Antibody mutants against yeast YLR179C

The target is YLR179C, an uncharacterized protein from Saccharomyces cerevisiae. The site considered here consists mostly of loops and includes the protein's C-terminal tail.

Target sequence: MSSAIVAKLNKEDIIKDTVKDLAFEILGELSVSYVDSDDIKLGNPMPMEATQAAPTIKFTPFDKSQLSAEDKLALLMTDPDAPSRTEHKWSEVCHYIITDIPVEYGPGGDIAISGKGVVRNNYIGPGPPKNSGYHRYVFFLCKQPKGADSSTFTKVENIISWGYGTPGAGAYDYIKENNLQLVGANYYMVENTTVDFNYDM

Starting antibody Fv: VH: QVQLVQSGAEVKKPGSSVKVSCKASGYTFTSDYMHWVRQAPGQGLEWIGAENPDSGNTAYNQKFQGRATITADKSTSTAYMELSSLRSEDTAVYYCAKDFYSLERGFDHWGQGTLVTVSS VL: QIQLTQSPSSLSASVGDRVTITCSASSSVRYMYWYQQKPGKAPKAWIYYAQNVAYGVPSRFSGSGSGTDYTLTISSLQPEDFATYYCQQRHRYPLTFGGGTKVEIK

Co-folded model of the target and the binder:
């Protein structure tokens, strides 16, 4: 299970471009779903219109013993491809941050991620520029350090380069700076094919 | 450095037309929407419409449909807004404003404004 | 079309006060945008995506909200914050602005 997830992340350079040299172990399946759409399946294209409201996010560990009831989780969402896959002067763009998510299992053996914890940065749906091709929209689930005071976590006040001021900075820097442990990932791709000035009202 | 430079103030009679220009520099003109907004004296902001200079597609506030015409000239990087059948209530400062990459990030640069006065 | 109602229409406050301006949409919007305008000048981008301050905006400014109810907050009012603030929705065409909130320093 985890080796297949890592292989797909490698194929699309998610590891190279966003995880870099972080130590990580994928401990489960990170499910992302939007209203009236199928679940995200590691790198599938999504219509931009379908991704504008915040998704339902759940995590299903491969082995529950690898998470304790005292653990807290953090969810990160990033676009490493701003303004495009080949030009990175605004990368990475921060799209979502939730911290302090409790490890609490629902009836299906999954942990609710969305709707739990503390929203640090509100969800911003994908909005890639027209004619910029597909952008990768990457979700990372992390385990917070035991006993961490999340009020000391980095504040992301500018979504461009996550506010670090260096093109290409983003989720890697946040994970490293706050001693987070990457335990889950998923992603999808969006391009902007919208009609100018959508007058459907 | 992005600049939007508008044409000068105009005084018009009721029933006539005005055409305001907005010359853009410092970015790729066809990459962003150009919007037009007006502000009557002492009043708030009112969106008139927009154009994608690349496609020529336009959108108008229904209040101005049939009276406003928004165009662009790619060769001079200049946007235009023409308002016909002018009335005294059309007296306002008219602004052009650019929309960054047609993304939902708002109007990041504005022209200096053009005062249009409609009086008999 | 989506109507935006700002409150209050004007306010006076002292230097150092916490100021909150509200913007209510007639129907749910994805994000709210804010502009600052000083007399005789064009508006300036101030806050985008409800909570992101524009480049060069002082850190005492913040935005919050979702759905129909949004706020702009100045944590410690300064004399240079004298201006009118407008909210804007971009969820549906036509784009619309709130009526503005004029902030005056006592």
């Amino acid at each position: 299970m985890s080796s297949a997830i890592v292989a797909k992340l490698n194929k699309e350079d998610i590891i190279k471009d966003t995880v870099k040299d972080l130590a990580f172990e994928i401990l489960g399946e990170l499910s992302v779903s939007y209203v009236d759409s199928d679940d995200i399946k590691l790198g599938n294209p999504m219509p931009m219109e379908a991704t504008q409201a915040a998704p339902t996010i759940k995590f299903t560990p491969f082995d529950k013993s690898q998470l304790s009831a005292e653990d807290k989780l953090a969810l990160l969402m990033t676009d490493p491809d701003a303004p495009s896959r080949t030009e990175h002067k605004w990368s990475e763009v921060c799209h979502y941050i939730i911290t302090d998510i409790p490890v609490e299992y629902g009836p299906g053996g999954d942990i609710a991620i969305s709707g739990k914890g503390v929203v640090r940065n509100n969800y911003i749906g994908p909005g890639p520029p027209k004619n910029s091709g597909y952008h990768r929209y990457v979700f990372f689930l992390c385990k917070q350090p035991k006993g961490a005071d999340s009020s000391t976590f980095t504040k992301v006040e500018n979504i461009i380069s996550w506010g670090y001021g260096t093109p290409g900075a983003g989720a890697y820097d946040y994970i490293k700076e706050n001693n987070l442990q990457l335990v889950g990932a998923n992603y999808y791709m969006v391009e902007n094919t919208t009609v100018d000035f959508n007058y459907d009202m | 450095q992005v600049q939007l430079v508008q044409s000068g103030a105009e005084v018009k009679k009721p029933g006539s037309s005005v055409k305001v220009s907005c010359k853009a520099s410092g970015y790729t003109f066809t990459s962003d929407y150009m919007h037009w907004v007006r502000q009557a004296p002492g009043q708030g902001l009112e969106w008139i419409g927009a154009e994608n200079p690349d496609s020529g597609n336009t959108a108008y506030n229904q209040k101005f449909q049939g009276r406003a015409t928004i165009t662009a000239d790619k060769s001079t990087s200049t946007a235009y807004m023409e308002l016909s059948s002018l009335r005294s209530e059309d007296t306002a400062v008219y602004y052009c404003a650019k929309d960054f990459y047609s993304l939902e990030r708002g109007f990041d640069h504005w022209g200096q404004g053009t005062l249009v006065t409609v009086s008999s | 079309q989506i109507q935006l109602t700002q409150s209050p229409s004007s306010l006076s406050a002292s230097v150092g006060d916490r100021v909150t301006i509200t913007c209510s949409a007639s129907s749910s919007v994805r994000y709210m945008y804010w502009y600052q305008q000083k007399p005789g000048k064009a508006p300036k981008a101030w806050i985008y995506y409800a909570q992101n301050v524009a480049y060069g905006v002082p850190s005492r400014f913040s935005g919050s909200g979702s759905g129909t109810d949004y706020t702009l907050t100045i944590s410690s009012l300064q004399p240079e914050d004298f201006a009118t603030y407008y909210c804007q929705q971009r969820h549906r065409y036509p784009l619309t602005f709130g009526g503005g909130t004029k902030v005056e320093i006592k």

All structures are computed, and every verdict on binding is a prediction drawn from a modelled interface, with nothing measured. Antibody residues are marked heavy or light and numbered sequentially along each chain; all other residues are the target's.

1. Problem: The starting design has no reliable placement on the target, so its contacts are unknown. What do heavy D32->W in CDR-H1 and heavy A50->I in CDR-H2 do to it? Solution: Computed binding goes down, and the start is retained. The mutant, with two larger hydrophobic side chains, cannot be placed reliably either, so no contacts explain the drop.

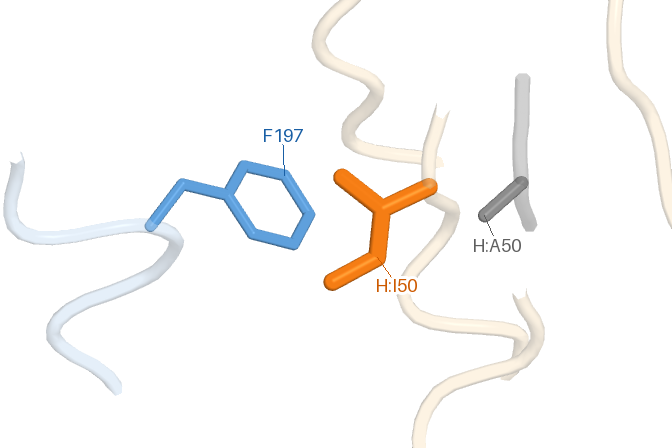
Heavy A50->I near target F197, with the old side chain gray, the new one orange and the target blue. Each close-up shows one of several predicted models, with close polar atoms joined by dashes; a bond that most other predictions lack is treated as absent in the text.

2. Problem: Again with no known contacts to go on, how does the start respond to heavy D54->H in CDR-H2 and light Y48->M in the framework? Solution: The mutant scores below the start and is set aside. It gives up a negative charge and a phenol ring, but its position remains too uncertain to show which matters.

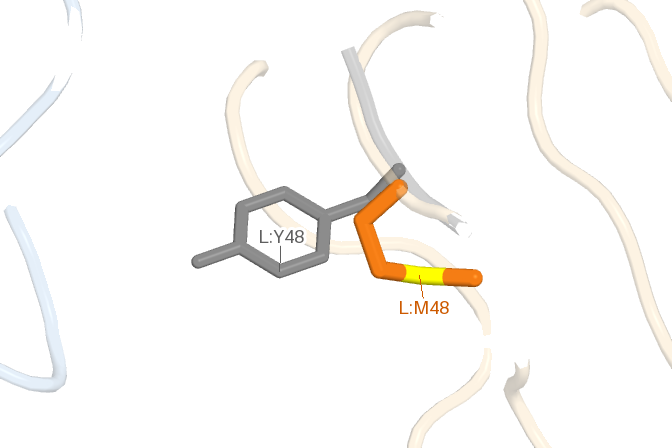
Light Y48->M, with the old binder laid onto the new pose and no target residue close enough to draw.

3. Problem: Heavy D32->Y and light Q51->Y, in CDR-L2, replace two polar residues whose partners are unknown. How does this mutant compare with the start? Solution: The modelled interaction gets far stronger, making this the best design so far. The antibody now has a well-defined pose, in which light Y51 lies against target N121 and N122 and hydrogen-bonds to the N122 backbone. Heavy Y32 only grazes target W90. The contacts suggest that light Y51 contributes more, though the pair does not isolate it.

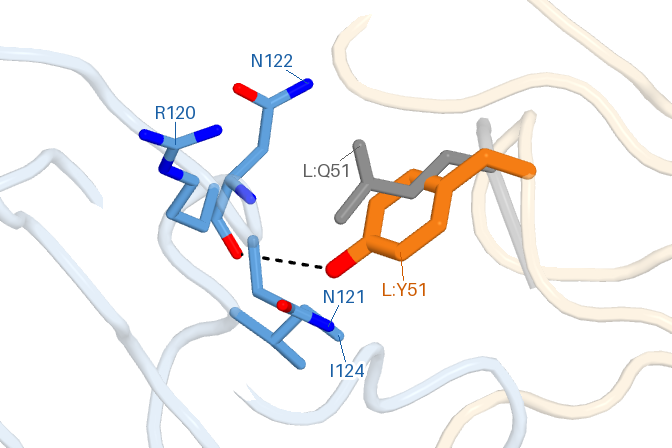
Light Q51->Y beside target R120, N121, N122 and I124.

4. Problem: Heavy N57 rests against target D196 and hydrogen-bonds to it, while light Y51 meets N121 and N122. What follows from heavy N57->Y with light Y51->Q? Solution: Computed binding goes down sharply, so neither mutation is kept. The pose becomes uncertain. Glutamine lacks the ring that covered the target asparagines, and tyrosine may be too bulky beside D196; either could be responsible.

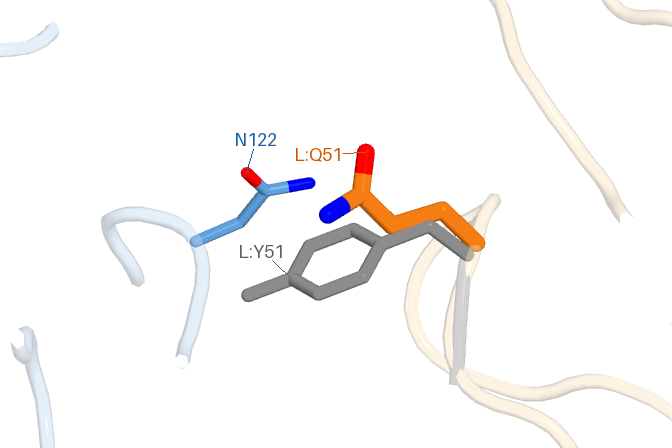
Light Y51->Q near target N122, with the old binder laid onto the new pose.

5. Problem: The methyl group of heavy A50 sits against target F197. What is the effect of adding a hydroxyl through heavy A50->S? Solution: This mutant scores far below the best design so far, and alanine stays. The single mutation is enough to leave the antibody without a dependable placement. Burying a hydroxyl beside a phenyl ring probably costs hydrogen bonds to water that nothing replaces.

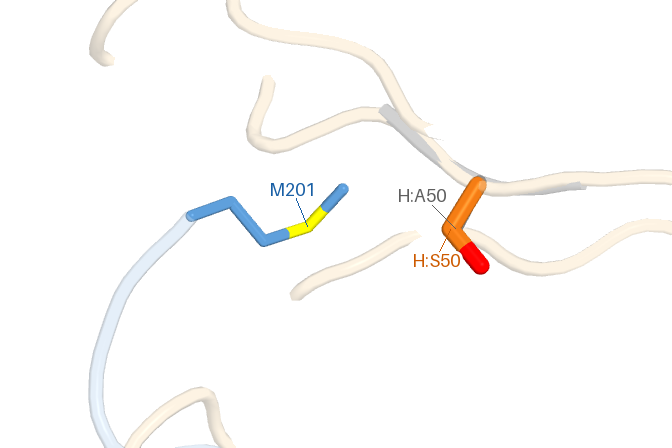
Heavy A50->S near target M201, with the old binder laid onto the new pose.

6. Problem: Light Y93, in CDR-L3, also contacts target F197. How does light Y93->E fare? Solution: The modelled interaction gets much weaker, so tyrosine is retained. No trustworthy pose emerges. Glutamate is likely a poor partner for the hydrophobic F197, and its charge may also be repelled by a tail carrying D196 and D200.

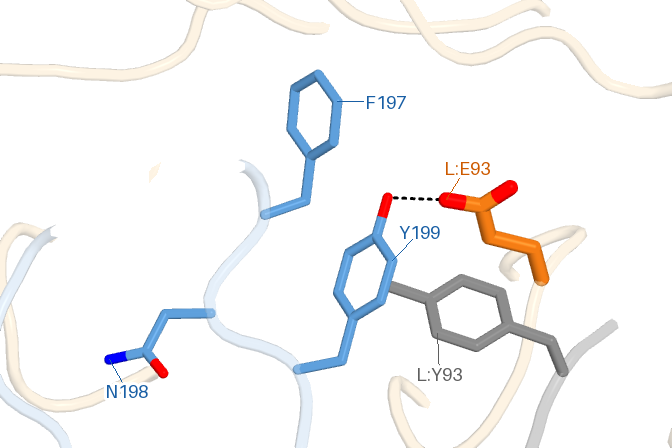
Light Y93->E beside target F197, N198 and Y199.

7. Problem: Heavy A59 touches target F197, and heavy L103, in CDR-H3, touches V93 and I160. What happens with heavy A59->L and heavy L103->M? Solution: Computed binding goes down, and the pair is dropped. Both residues keep their partners, with heavy L59 adding Y199 and heavy M103 adding W90 and I159. However, heavy Y33 loses its contacts with K130 and D196, including a hydrogen bond. That loss may outweigh the added hydrophobic contact.

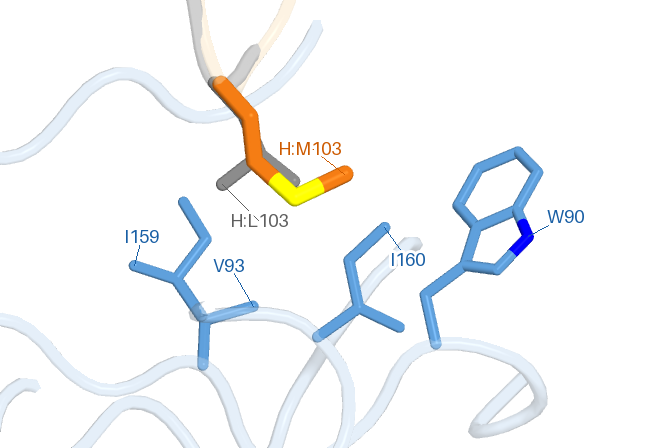
Heavy L103->M among target W90, V93, I159 and I160.

8. Problem: Heavy E51 only brushes target F197, while light H91 lies against D200 and shares a backbone hydrogen bond with M201. Where do heavy E51->I and light H91->M leave the design? Solution: Computed binding is about unchanged, and the best design so far stands. Heavy I51 still makes little contact, and light M91 rests on M201 without the hydrogen bond. New backbone hydrogen bonds from CDR-H1 to K89, K130 and N131 may offset light-chain contacts lost at Q52, G125 and I159.

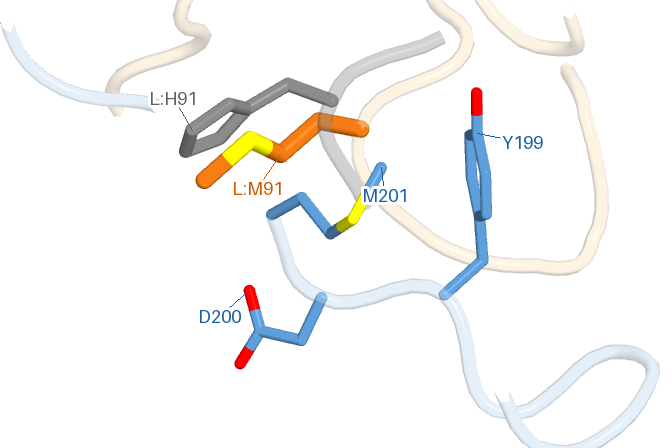
Light H91->M beside target Y199, D200 and M201.

9. Problem: Light V53, in CDR-L2, makes only glancing contact with target E157 and N158, as heavy E51 does with F197. What comes of pairing heavy E51->I with light V53->R? Solution: The mutant scores slightly above the best design so far, and both mutations carry forward. Light R53 forms a salt bridge with E157, while heavy I51 remains marginal to the interface. Engaging E157 is the likelier source of the gain, although neither mutation is tested alone.

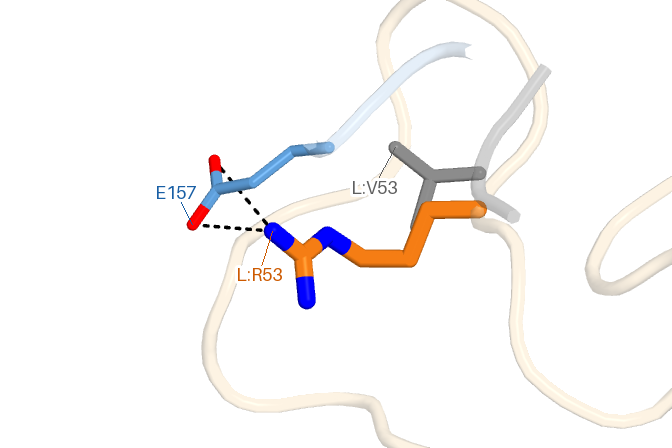
Light V53->R beside target E157.

10. Problem: Heavy A59 contacts target F197, and heavy S102 skims G127, P128 and N192. What do the larger side chains of heavy A59->I and heavy S102->Q bring? Solution: The modelled interaction stays about level, and neither is adopted. Heavy I59 still meets F197. Heavy Q102 lies along P128 and P129 and hydrogen-bonds to N192 and the P128 backbone. Losses elsewhere may cancel these gains, since heavy D54 no longer bonds to N131 and light Y51 loses its packing against N122.

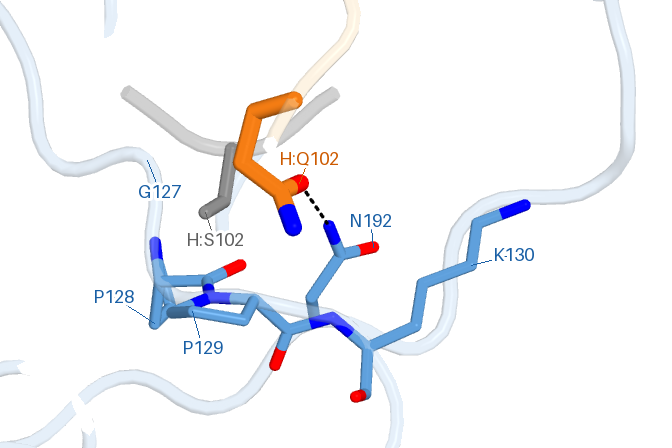
Heavy S102->Q with target G127, P128, P129, K130 and N192.

11. Problem: Heavy S102 is just within reach of target G127, P128 and N192, and light Y93 leans on F197. What happens when heavy S102->A and light Y93->F each remove a hydroxyl? Solution: The result scores below the best design so far and is discarded. Heavy A102 touches P129, and light F93 reaches F197, Y199 and M201. The hydrogen bond from heavy D54 to N131 disappears, but the previous mutant loses it with no net cost, so the contacts do not clearly explain the decline.

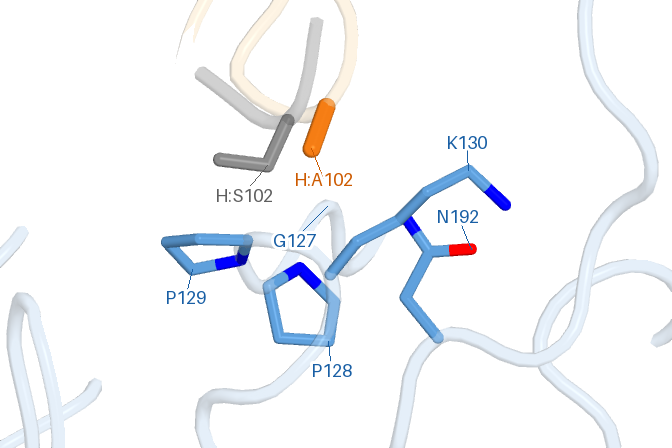
Heavy S102->A with target G127, P128, P129, K130 and N192.

12. Problem: Heavy F100 sits against target W90 and P129, while light Y48 hydrogen-bonds to N158 and contacts I159. How do heavy F100->R and light Y48->L affect the design? Solution: Computed binding goes down steeply, so both aromatic residues stay. The antibody shifts on the target. Heavy R100 keeps P129 and bonds to the K130 backbone but leaves W90, and light L48 makes no lasting contact. One or both rings probably help to seat the antibody.

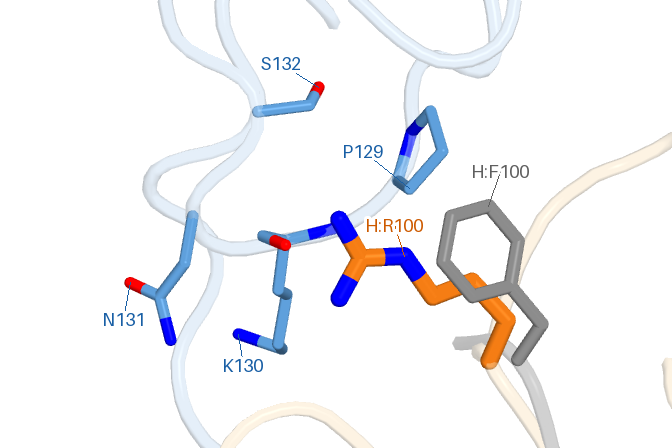
Heavy F100->R near target P129, K130, N131 and S132, with the old binder laid onto the new pose.

13. Problem: Heavy S102 has only faint contact with target G127, P128 and N192, as does light R90 with M201. What results from heavy S102->G and light R90->Y? Solution: The modelled interaction gets slightly stronger, and both mutations are kept. Heavy G102 forms a backbone-to-backbone hydrogen bond with G127, and the backbone of light Y90 bonds to Y199. Heavy Y32 settles against W90 and P129, though light R92 loses a salt bridge with D200. Glycine's flexibility may let CDR-H3 fit the target loop better, but its share cannot be separated from the tyrosine's.

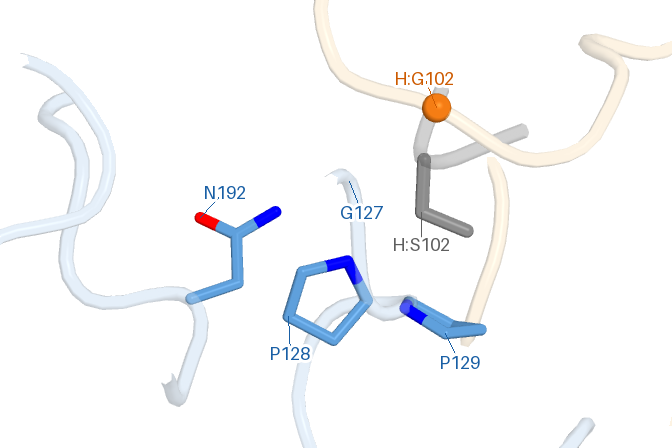
Heavy S102->G with target G127, P128, P129 and N192.

14. Problem: Light R53 lies against target E157, forms a salt bridge with it, and uses its backbone to hydrogen-bond to E157 and N158. What does light R53->H do? Solution: Computed binding goes up slightly, and histidine is kept. Light H53 retains the packing and backbone bond with E157, without the salt bridge or the N158 bond. Light S59 gains a hydrogen bond to E157, and heavy L103 reaches T194. A close fit to E157 thus seems to matter more than an opposite charge.

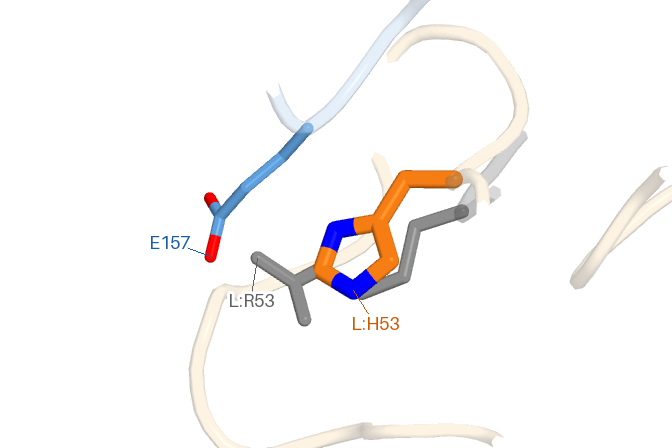
Light R53->H beside target E157.

The best design overall is mutant 14, whose predicted binding is far stronger than the start's. It carries heavy D32->Y, E51->I and S102->G, and light Q51->Y, V53->H and R90->Y.

Final sequence: VH: QVQLVQSGAEVKKPGSSVKVSCKASGYTFTSYYMHWVRQAPGQGLEWIGAINPDSGNTAYNQKFQGRATITADKSTSTAYMELSSLRSEDTAVYYCAKDFYGLERGFDHWGQGTLVTVSS VL: QIQLTQSPSSLSASVGDRVTITCSASSSVRYMYWYQQKPGKAPKAWIYYAYNHAYGVPSRFSGSGSGTDYTLTISSLQPEDFATYYCQQYHRYPLTFGGGTKVEIK

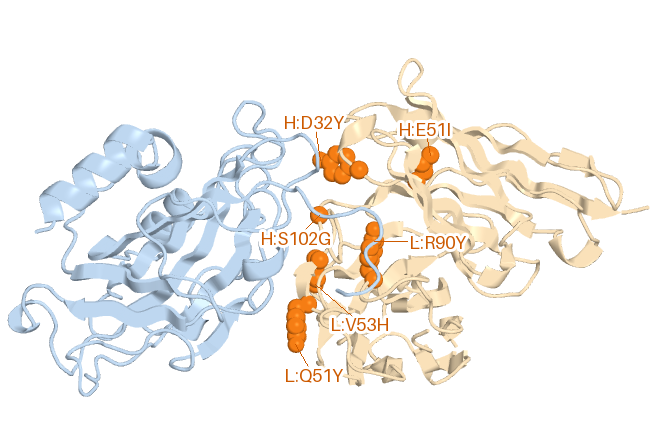
The whole final complex, with the target pale blue, the binder pale orange and side chains that differ from the start as orange spheres.

Against this target, the predictions most clearly favor a nonpolar surround for F197 in the tail, built from small heavy A50 and A59 and aromatic heavy Y33 and light Y93. Neighboring D196 takes hydrogen bonds from heavy Y33, N52, S55 and N57. Among the target's loops, the favored design has aromatic rings at heavy 32 against W90 and P129, at heavy 100 against I160, and at light 51 against N122. It also places glycine at heavy 102 near G127 and histidine at light 53 against E157. Apart from the histidine, these loop preferences rest on paired mutations.

The predictions argue against a hydroxyl at heavy 50 or an acid at light 93. With less certainty, they discourage replacing the rings at heavy 100 and light 48 or disturbing the hydrogen bonds to D196. Larger side chains that add contacts locally bring no computed gain at heavy 59, 102 or 103, where the mutants also give up contacts elsewhere.